Q: The target is the Chromo domain-containing protein from Rhizoctonia solani: MGEEEYKVEQIIDAKQQQGKWFYLIKWKGYGPEDNSWEPEELLEHSQEEIKRFNQTRLKKACDSAKSL

The starting antibody Fv, numbered sequentially along its heavy (H:) and light (L:) chains, is: VH: EVQLQQSGTVLARPGASVKMSCEASGYTFTDYWMHWVKQRPGQGLEWIGAIYPGKGTTSYIQKFKGKAKLTAVTSTTSVYMELSSLTNEDSAVYYCTLLPEAGRHDYWGQGTLVTVSA VL: EIVLTQSPVTLSVTPGDSVSLSCRASRDIMRNLHWFQQTSHESPRLLIKYANKLASGIPSRFSGSGSGTDFTLSINSVETEDFGMYFCQQTFSFAFTFGGGTKLEIK

Predicted complex (target, then binder):
């Protein structure tokens, strides 16, 4: 299919594997069964989404530590 | 309708350089890595490198650092690969491709044949 | 750089046989491994993405399994159009290396 470009709809999760960051991607126009772990280096066009996801993740971690 | 149209067959002598092209259409050229793959006759596929046209960022496998050089021209949605210091080992078909890096369909050019002979 | 080792190098079979092709990675690549087919003088085409997901338009006799370092491509009841080369490729990390290939040939 060449009519619509495949774009990141949402970054769902992140993990580090062998010193490299990977992000679990929900792809626009596809269901959750097509989610995939992608290396950060491949995601040049999604850097703003990655920044937002990481900032949200850090805030949640900080809030949890306060509630201890 | 993504299309990758590659330049024609090249006949070259040892020691020369060749520059081949891959013209892309049907998608946002600047948003996706364009990969290059070598295949010698009757042999396997070899990843050479890739370029991200939106920033001009490149990555090469070690074997091809200094041998291959990738550039992109946004105004013509074209990627170029230059191979330098040609030897017989460089005789091959070279493909440009959009690999399934985004988890979707792959797209391949038709290949450019390079023949290096004395 | 991640090395992918395919075996066997050549597999000779009769149409109707079922076969399995192996790809082993030099390190854990999760499920970021893909299988390509190349018949005759055409460009390769994707068969299986992310270890076990059938690509669009590919017959269901093809299937994939594995994760980490050991991966398998299976062809249930080989058909005459299936003879050719099969390559695995990883997209865990640049450089996105290919395996050396397995030739599927008629016996």
């Amino acid at each position: 299919m060449g009519e619509e470009e495949y774009k990141v709809e949402q970054i769902i999760d992140a993990k580090q594997q062998q010193g490299k960051w990977f992000y679990l991607i929900k792809w626009k126009g596809y269901g959750p069964e097509d989610n995939s772990w992608e290396p950060e280096e491949l995601l040049e066009h999604s850097q703003e989404e990655i920044k937002r996801f990481n900032q949200t993740r850090l805030k949640k971690a900080c809030d949890s530590a306060k509630s201890l | 309708e993504v299309q990758l149209q590659q330049s024609g067959t090249v006949l070259a002598r040892p020691g020369a350089s060749v520059k081949m092209s891959c013209e892309a259409s049907g998608y946002t050229f600047t948003d996706y890595w364009m990969h290059w793959v070598k295949q010698r006759p009757g042999q396997g596929l070899e990843w050479i490198g890739a370029i991200y046209p939106g920033k001009g960022t490149t990555s090469y496998i070690q074997k091809f650092k200094g041998k291959a050089k990738l550039t992109a021209v946004t105004s013509t949605t074209s990627v170029y690969m230059e191979l330098s210091s040609l030897t017989n080992e460089d005789s091959a078909v070279y493909y440009c491709t959009l690999l399934p890096e985004a988890g979707r369909h792959d797209y391949w050019g038709q290949g450019t044949l390079v023949t290096v002979s004395a | 750089e991640i090395v992918l080792t395919q075996s066997p190098v050549t597999l000779s079979v009769t149409p109707g046989d079922s076969v399995s092709l192996s790809c082993r990675a030099s390190r854990d690549i999760m499920r970021n491994l893909h299988w390509f087919q190349q018949t005759s003088h055409e460009s390769p085409r994707l068969l299986i993405k992310y270890a076990n997901k059938l690509a669009s338009g590919i017959p269901s006799r093809f299937s994939g399994s594995g994760s980490g370092t050991d991966f398998t491509l299976s062809i249930n009841s080989v058909e005459t159009e299936d003879f050719g080369m099969y390559f695995c490729q990883q997209t865990f990390s640049f450089a996105f290396t290919f395996g050396g290939g397995t030739k599927l040939e008629i016996k």

A: All structures and binding outcomes here come from computation rather than measurement.

Q: H:Tyr32 packs on the target's Glu5 and hydrogen-bonds to its Tyr6 backbone, while L:Thr91 grazes its Pro39. After H:Tyr32His/L:Thr91Val, does predicted binding go down?

A: Yes, sharply, and no reliable pose emerges. The shorter histidine may not reach the Tyr6 backbone, but either substitution could be responsible.

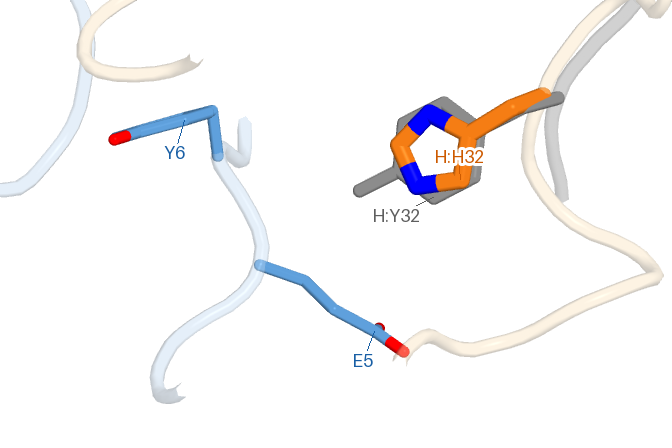
H:Tyr32His laid onto the earlier pose near Glu5 and Tyr6, with the old side chain gray, the new one orange and target residues blue. Each close-up shows one of several predicted models, with close polar atoms joined by dashes; the text counts only contacts that most of the models share.

Q: In CDR-L1, L:Asp28 hydrogen-bonds to Gln17 and, through its backbone, to Gln18. How does L:Asp28Tyr look?

A: Very poor; predicted binding falls steeply, and the antibody's placement becomes uncertain. A bulky ring may fit badly beside these glutamines.

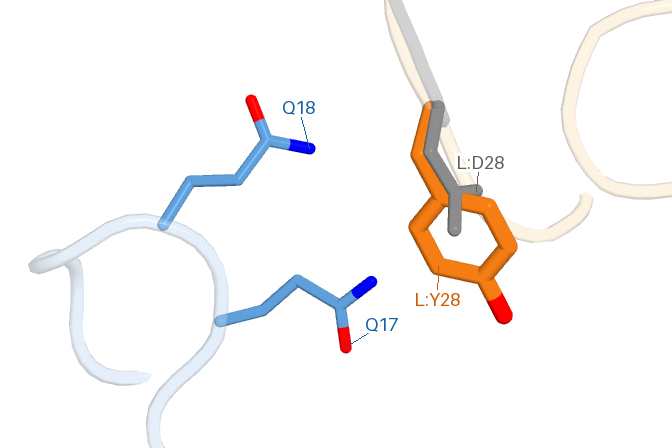
L:Asp28Tyr laid onto the earlier pose, with Gln17 and Gln18.

Q: In CDR-L2, L:Tyr50 lies against Ser36 and Glu38, hydrogen-bonding to the latter. Could L:Tyr50Arg give a tighter hold?

A: No, the predicted hold is looser. Arginine keeps the Ser36 contact and forms a salt bridge with Asp34, but leaves Glu38. The charge pair apparently cannot replace what the ring and hydroxyl provide.

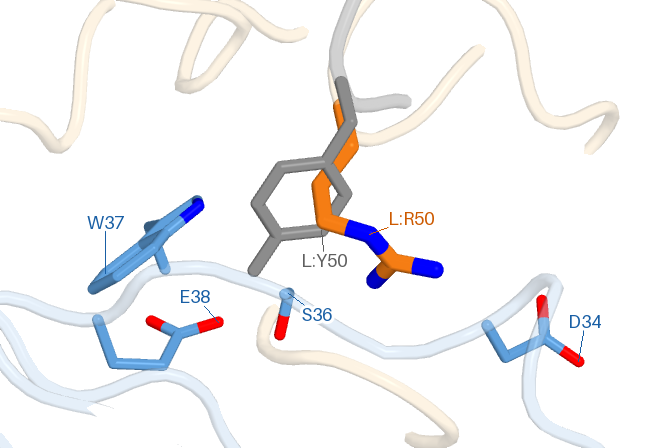
L:Tyr50Arg with Asp34, Ser36, Trp37 and Glu38.

Q: H:Tyr27 rests on Glu5, and H:Arg104 on Tyr6 and Tyr30. Does H:Tyr27Leu/H:Arg104Leu lower predicted binding?

A: Yes, greatly, leaving no trustworthy pose. Leucine lacks both tyrosine's flat ring and arginine's positive charge, which suits an acidic, aromatic patch, though the two effects cannot be separated.

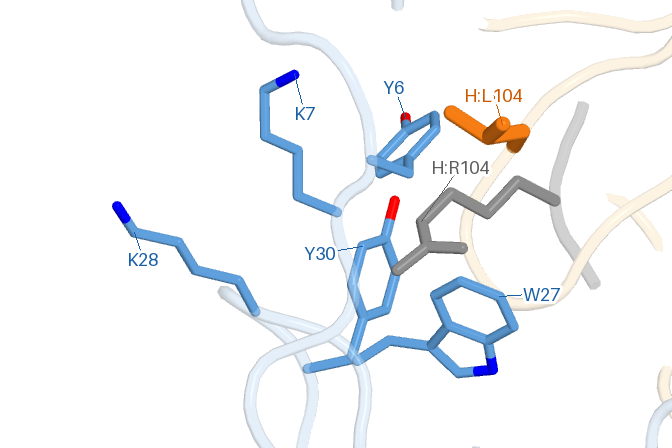
H:Arg104Leu laid onto the earlier pose, with Tyr6, Lys7, Trp27, Lys28 and Tyr30.

Q: H:Glu101 in CDR-H3 touches Leu42, and L:Lys53 hydrogen-bonds to the Glu33 backbone. How does H:Glu101His/L:Lys53Arg look?

A: Promising: predicted binding improves, and this variant becomes the working design. H:His101 packs against Tyr6 and Trp27, L:Arg53 bonds to the Asn35 backbone, and the H:Gly103 backbone gains a hydrogen bond to Tyr30. Trading a negative charge for a ring plausibly suits this acidic target, though either substitution may contribute.

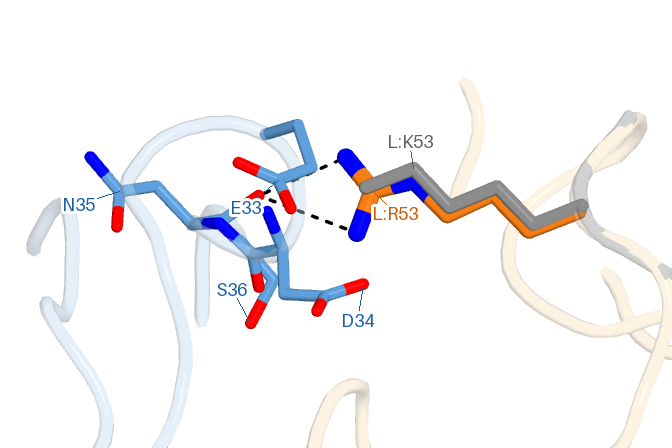
L:Lys53Arg with Glu33, Asp34, Asn35 and Ser36.

Q: L:Asn32 hydrogen-bonds to the Trp37 backbone, as L:Arg53 does to that of Asn35. Could L:Asn32Phe/L:Arg53Lys tighten the hold?

A: No, it is predicted to be far looser, with no dependable pose. Since the starting design accommodates lysine at L:53, suspicion falls on phenylalanine, which adds bulk and cannot make asparagine's hydrogen bond.

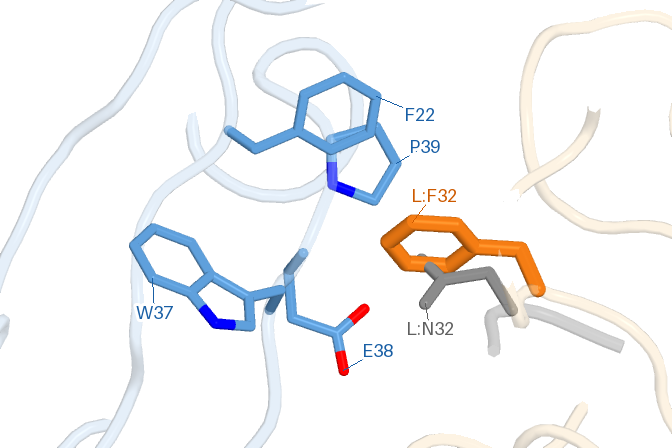
L:Asn32Phe with Phe22, Trp37, Glu38 and Pro39.

Q: L:Met30 packs against Gln17 and Phe22, and L:Tyr50 against Ser36 and Glu38. After L:Met30His/L:Tyr50Ser, does predicted binding drop?

A: Yes, by a wide margin, and the pose is unresolved. Serine is probably too short to fill tyrosine's place, and histidine may suit Phe22 less than flexible, hydrophobic methionine. Either could explain the loss.

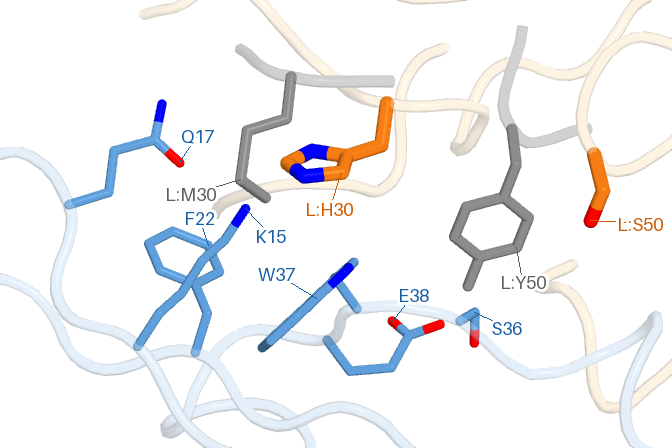
L:Met30His/L:Tyr50Ser with Lys15, Gln17, Phe22, Ser36, Trp37 and Glu38.

Q: L:Thr91 in CDR-L3 only brushes Pro39. How does L:Thr91Ser look?

A: Favorable: predicted binding improves, and the working design takes it up. Serine lightly touches Pro39 and Leu42, too little to explain the gain. Elsewhere, H:Ala102 packs on Trp27, and H:Trp33 shifts its hydrogen bond from the Glu41 backbone to that of Leu42. Losing a methyl group may let neighboring loops settle differently.

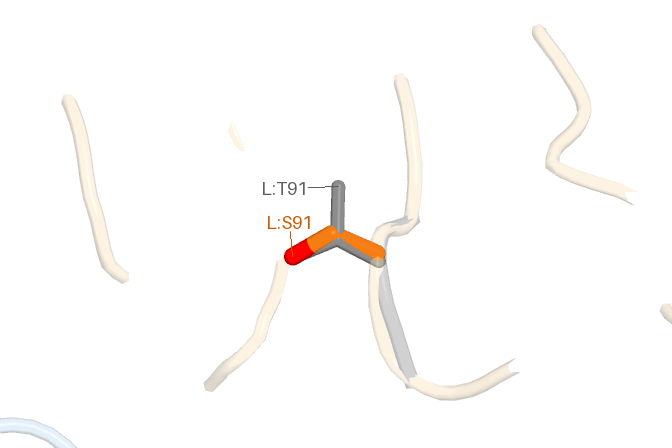
L:Thr91Ser, with no target residue near enough to draw.

Q: H:Tyr52 lies against Glu44 and His45 and hydrogen-bonds to the His45 backbone; L:Asp28 bonds to Gln17 and Gln18. Could H:Tyr52Trp/L:Asp28Lys give a tighter hold?

A: No, the modelled hold loosens. Tryptophan keeps the packing without the hydrogen bond, L:Lys28 keeps only the backbone bond to Gln18, and H:Lys55 loses its salt bridge with Glu44. These polar losses may explain the decline, but neither substitution is isolated.

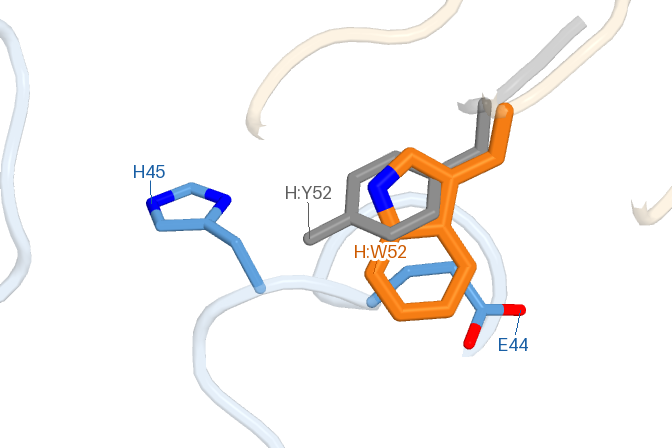
H:Tyr52Trp with Glu44 and His45.

Q: H:Thr57 just reaches Glu44, and H:Ala102 sits against Trp27. Does H:Thr57Ser/H:Ala102Lys reduce predicted binding?

A: Yes, it goes down. Serine still only skims Glu44. Lysine packs on Tyr6 and Trp27, but the hydrogen bonds from H:Gly103 to Tyr30 and H:Trp33 to Leu42 disappear. A long side chain may push CDR-H3 out of position, although serine could share the blame.

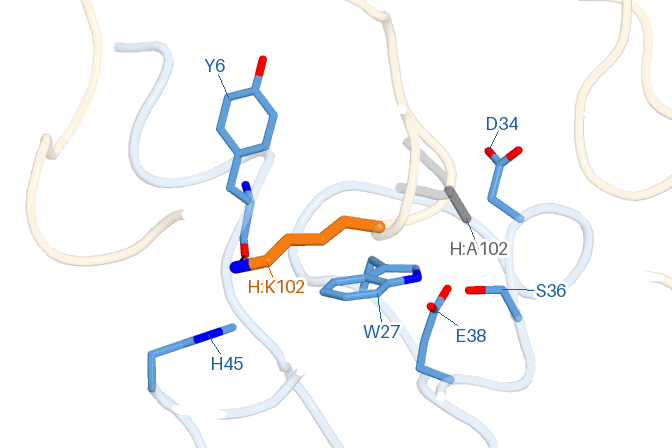
H:Ala102Lys with Tyr6, Trp27, Asp34, Ser36, Glu38 and His45.

Q: Beside H:Ala102 and its Trp27 contact, the H:Gly103 backbone bonds to Tyr30. How does H:Ala102Gly/H:Gly103Pro look?

A: Promising: computed binding improves, making this the working design. Proline packs against Tyr6, Trp27 and Tyr30, glycine lightly touches Trp27, Ser36 and Glu38, and H:His101 now meets Glu38. Proline rings often nestle well against aromatics, and glycine may allow the necessary turn, so the gain is credited to the pair.

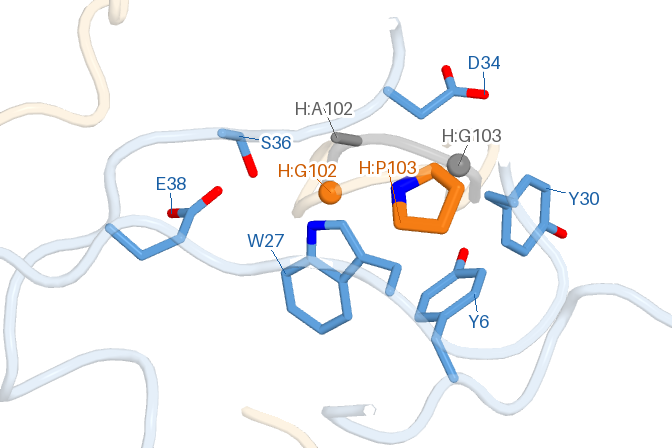
H:Ala102Gly/H:Gly103Pro with Tyr6, Trp27, Tyr30, Asp34, Ser36 and Glu38.

Q: H:Asp31 sits near the like-charged Glu5, and L:Ser93 packs on Lys20. Could H:Asp31Val/L:Ser93Gly strengthen the hold?

A: No, the predicted hold stays similar, and the working design is unchanged. Valine grazes His45, glycine makes only faint contacts, and L:Phe92 picks up Lys20. Relief of the repulsion may be offset by lost serine packing, or both may matter little.

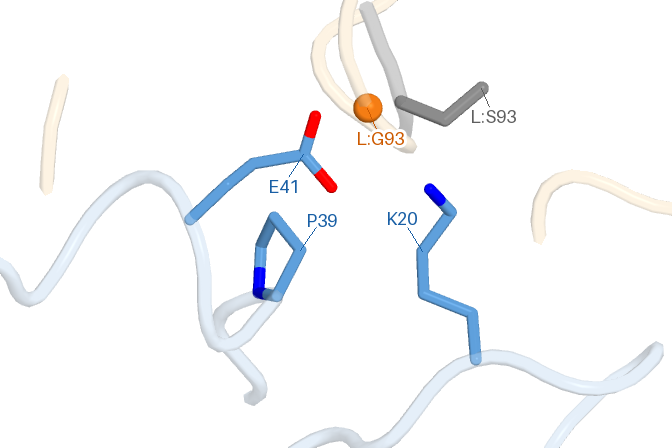
L:Ser93Gly with Lys20, Pro39 and Glu41.

Q: H:Asp31 still lies near Glu5, and H:Thr57 has no steady target contact. After H:Asp31Lys/H:Thr57Lys, does predicted binding go down?

A: No, it goes up instead, and both substitutions join the working design. H:Lys31 packs on His45, H:Lys57 forms a salt bridge with Glu44, and H:His101 gains a hydrogen bond to His45, though H:Pro103 leaves Tyr6. Added positive charge likely complements the acidic surface; each lysine's share is unknown.

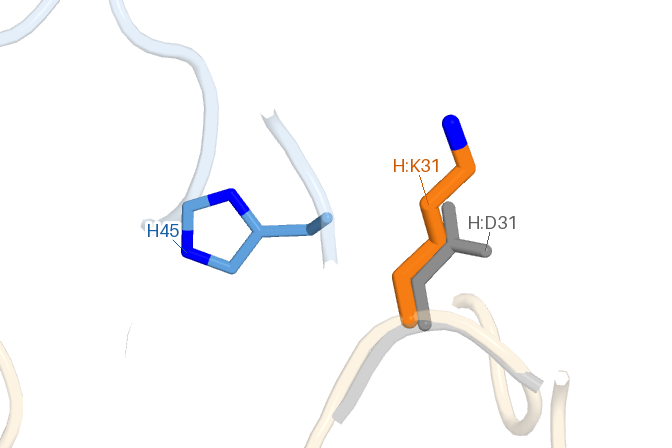
H:Asp31Lys with His45.

Q: L:Asp28 retains its bonds to Gln17 and Gln18. How does L:Asp28Gly look?

A: Unremarkable, with predicted binding about level, so it is not adopted. The backbone bond to Gln18 survives, the Gln17 bond goes, and H:Pro103 regains Tyr6. The aspartate side chain seems dispensable, suggesting that tyrosine's trouble here is its bulk.

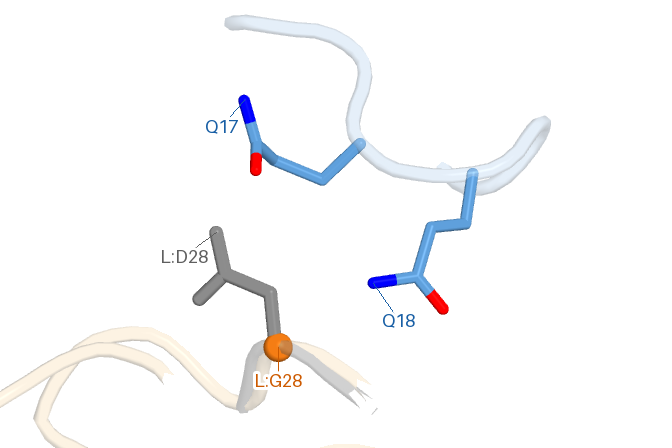
L:Asp28Gly with Gln17 and Gln18.

Q: H:Trp33 covers Leu42 and Glu44 and hydrogen-bonds to the Glu41 backbone. Could H:Trp33Tyr, together with L:Asp28Gly at the Gln17 and Gln18 contact, give a tighter hold?

A: No, the expected hold is similar, and the working design stays. Tyrosine keeps the packing without the hydrogen bond, and glycine again bonds to Gln18. Since the glycine alone changes little, either aromatic ring appears adequate at H:33.

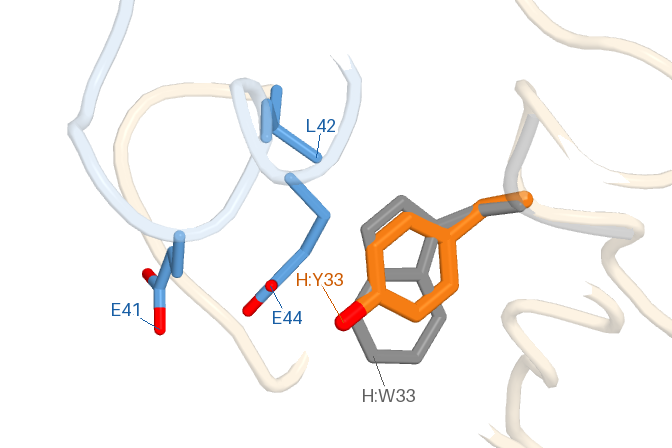
H:Trp33Tyr with Glu41, Leu42 and Glu44.

Q: Which design comes out best overall?

A: The one carrying H:Asp31Lys/H:Thr57Lys/H:Glu101His/H:Ala102Gly/H:Gly103Pro/L:Lys53Arg/L:Thr91Ser. It is predicted to bind far better than the starting design, with a confidently modelled interface.

Its sequence is: VH: EVQLQQSGTVLARPGASVKMSCEASGYTFTKYWMHWVKQRPGQGLEWIGAIYPGKGKTSYIQKFKGKAKLTAVTSTTSVYMELSSLTNEDSAVYYCTLLPHGPRHDYWGQGTLVTVSA VL: EIVLTQSPVTLSVTPGDSVSLSCRASRDIMRNLHWFQQTSHESPRLLIKYANRLASGIPSRFSGSGSGTDFTLSINSVETEDFGMYFCQQSFSFAFTFGGGTKLEIK

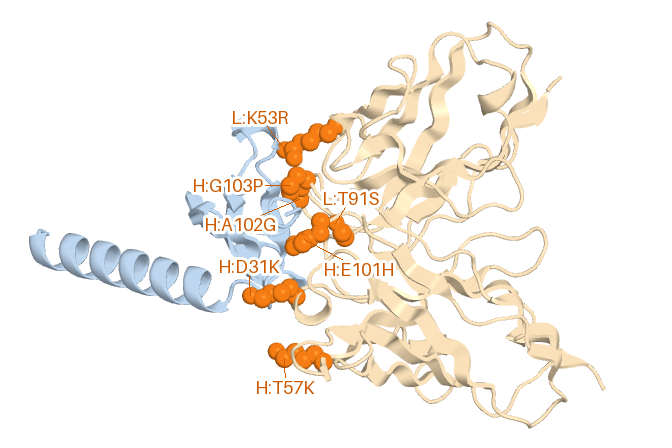
The whole final complex, with the target pale blue, the binder pale orange and side chains that differ from the start as orange spheres.

Q: What does this target want from a binder?

A: The predictions favor compact rings against its aromatic patch and positive charge beside its glutamates. In CDR-H3, H:His101 and H:Pro103 meet Trp27, with proline also covering Tyr30 and glycine between them. H:Arg104 packs on Tyr6 and pairs with Glu5, while H:Lys55 and H:Lys57 pair with Glu44.

Around Leu42 and Glu44, they favor aromatic side chains: tryptophan or tyrosine at H:33, tyrosine at H:52, and the unvaried L:Phe94 and L:Phe96. The best design also keeps H:Tyr32 on Tyr6, L:Met30 and L:Phe92 on Phe22, and hydrogen bonds from L:Tyr50 to Glu38 and L:Asn32 to the Trp37 backbone. Small residues suit L:28 and L:91.

The clearest things to avoid are a bulky ring at L:28 and arginine in place of L:Tyr50, which shows that a new salt bridge is not always a predicted gain. Paired substitutions give weaker warnings against bulk at L:32 or H:102 and against replacing H:Tyr27, H:Tyr32, H:Tyr52, H:Arg104 or L:Met30.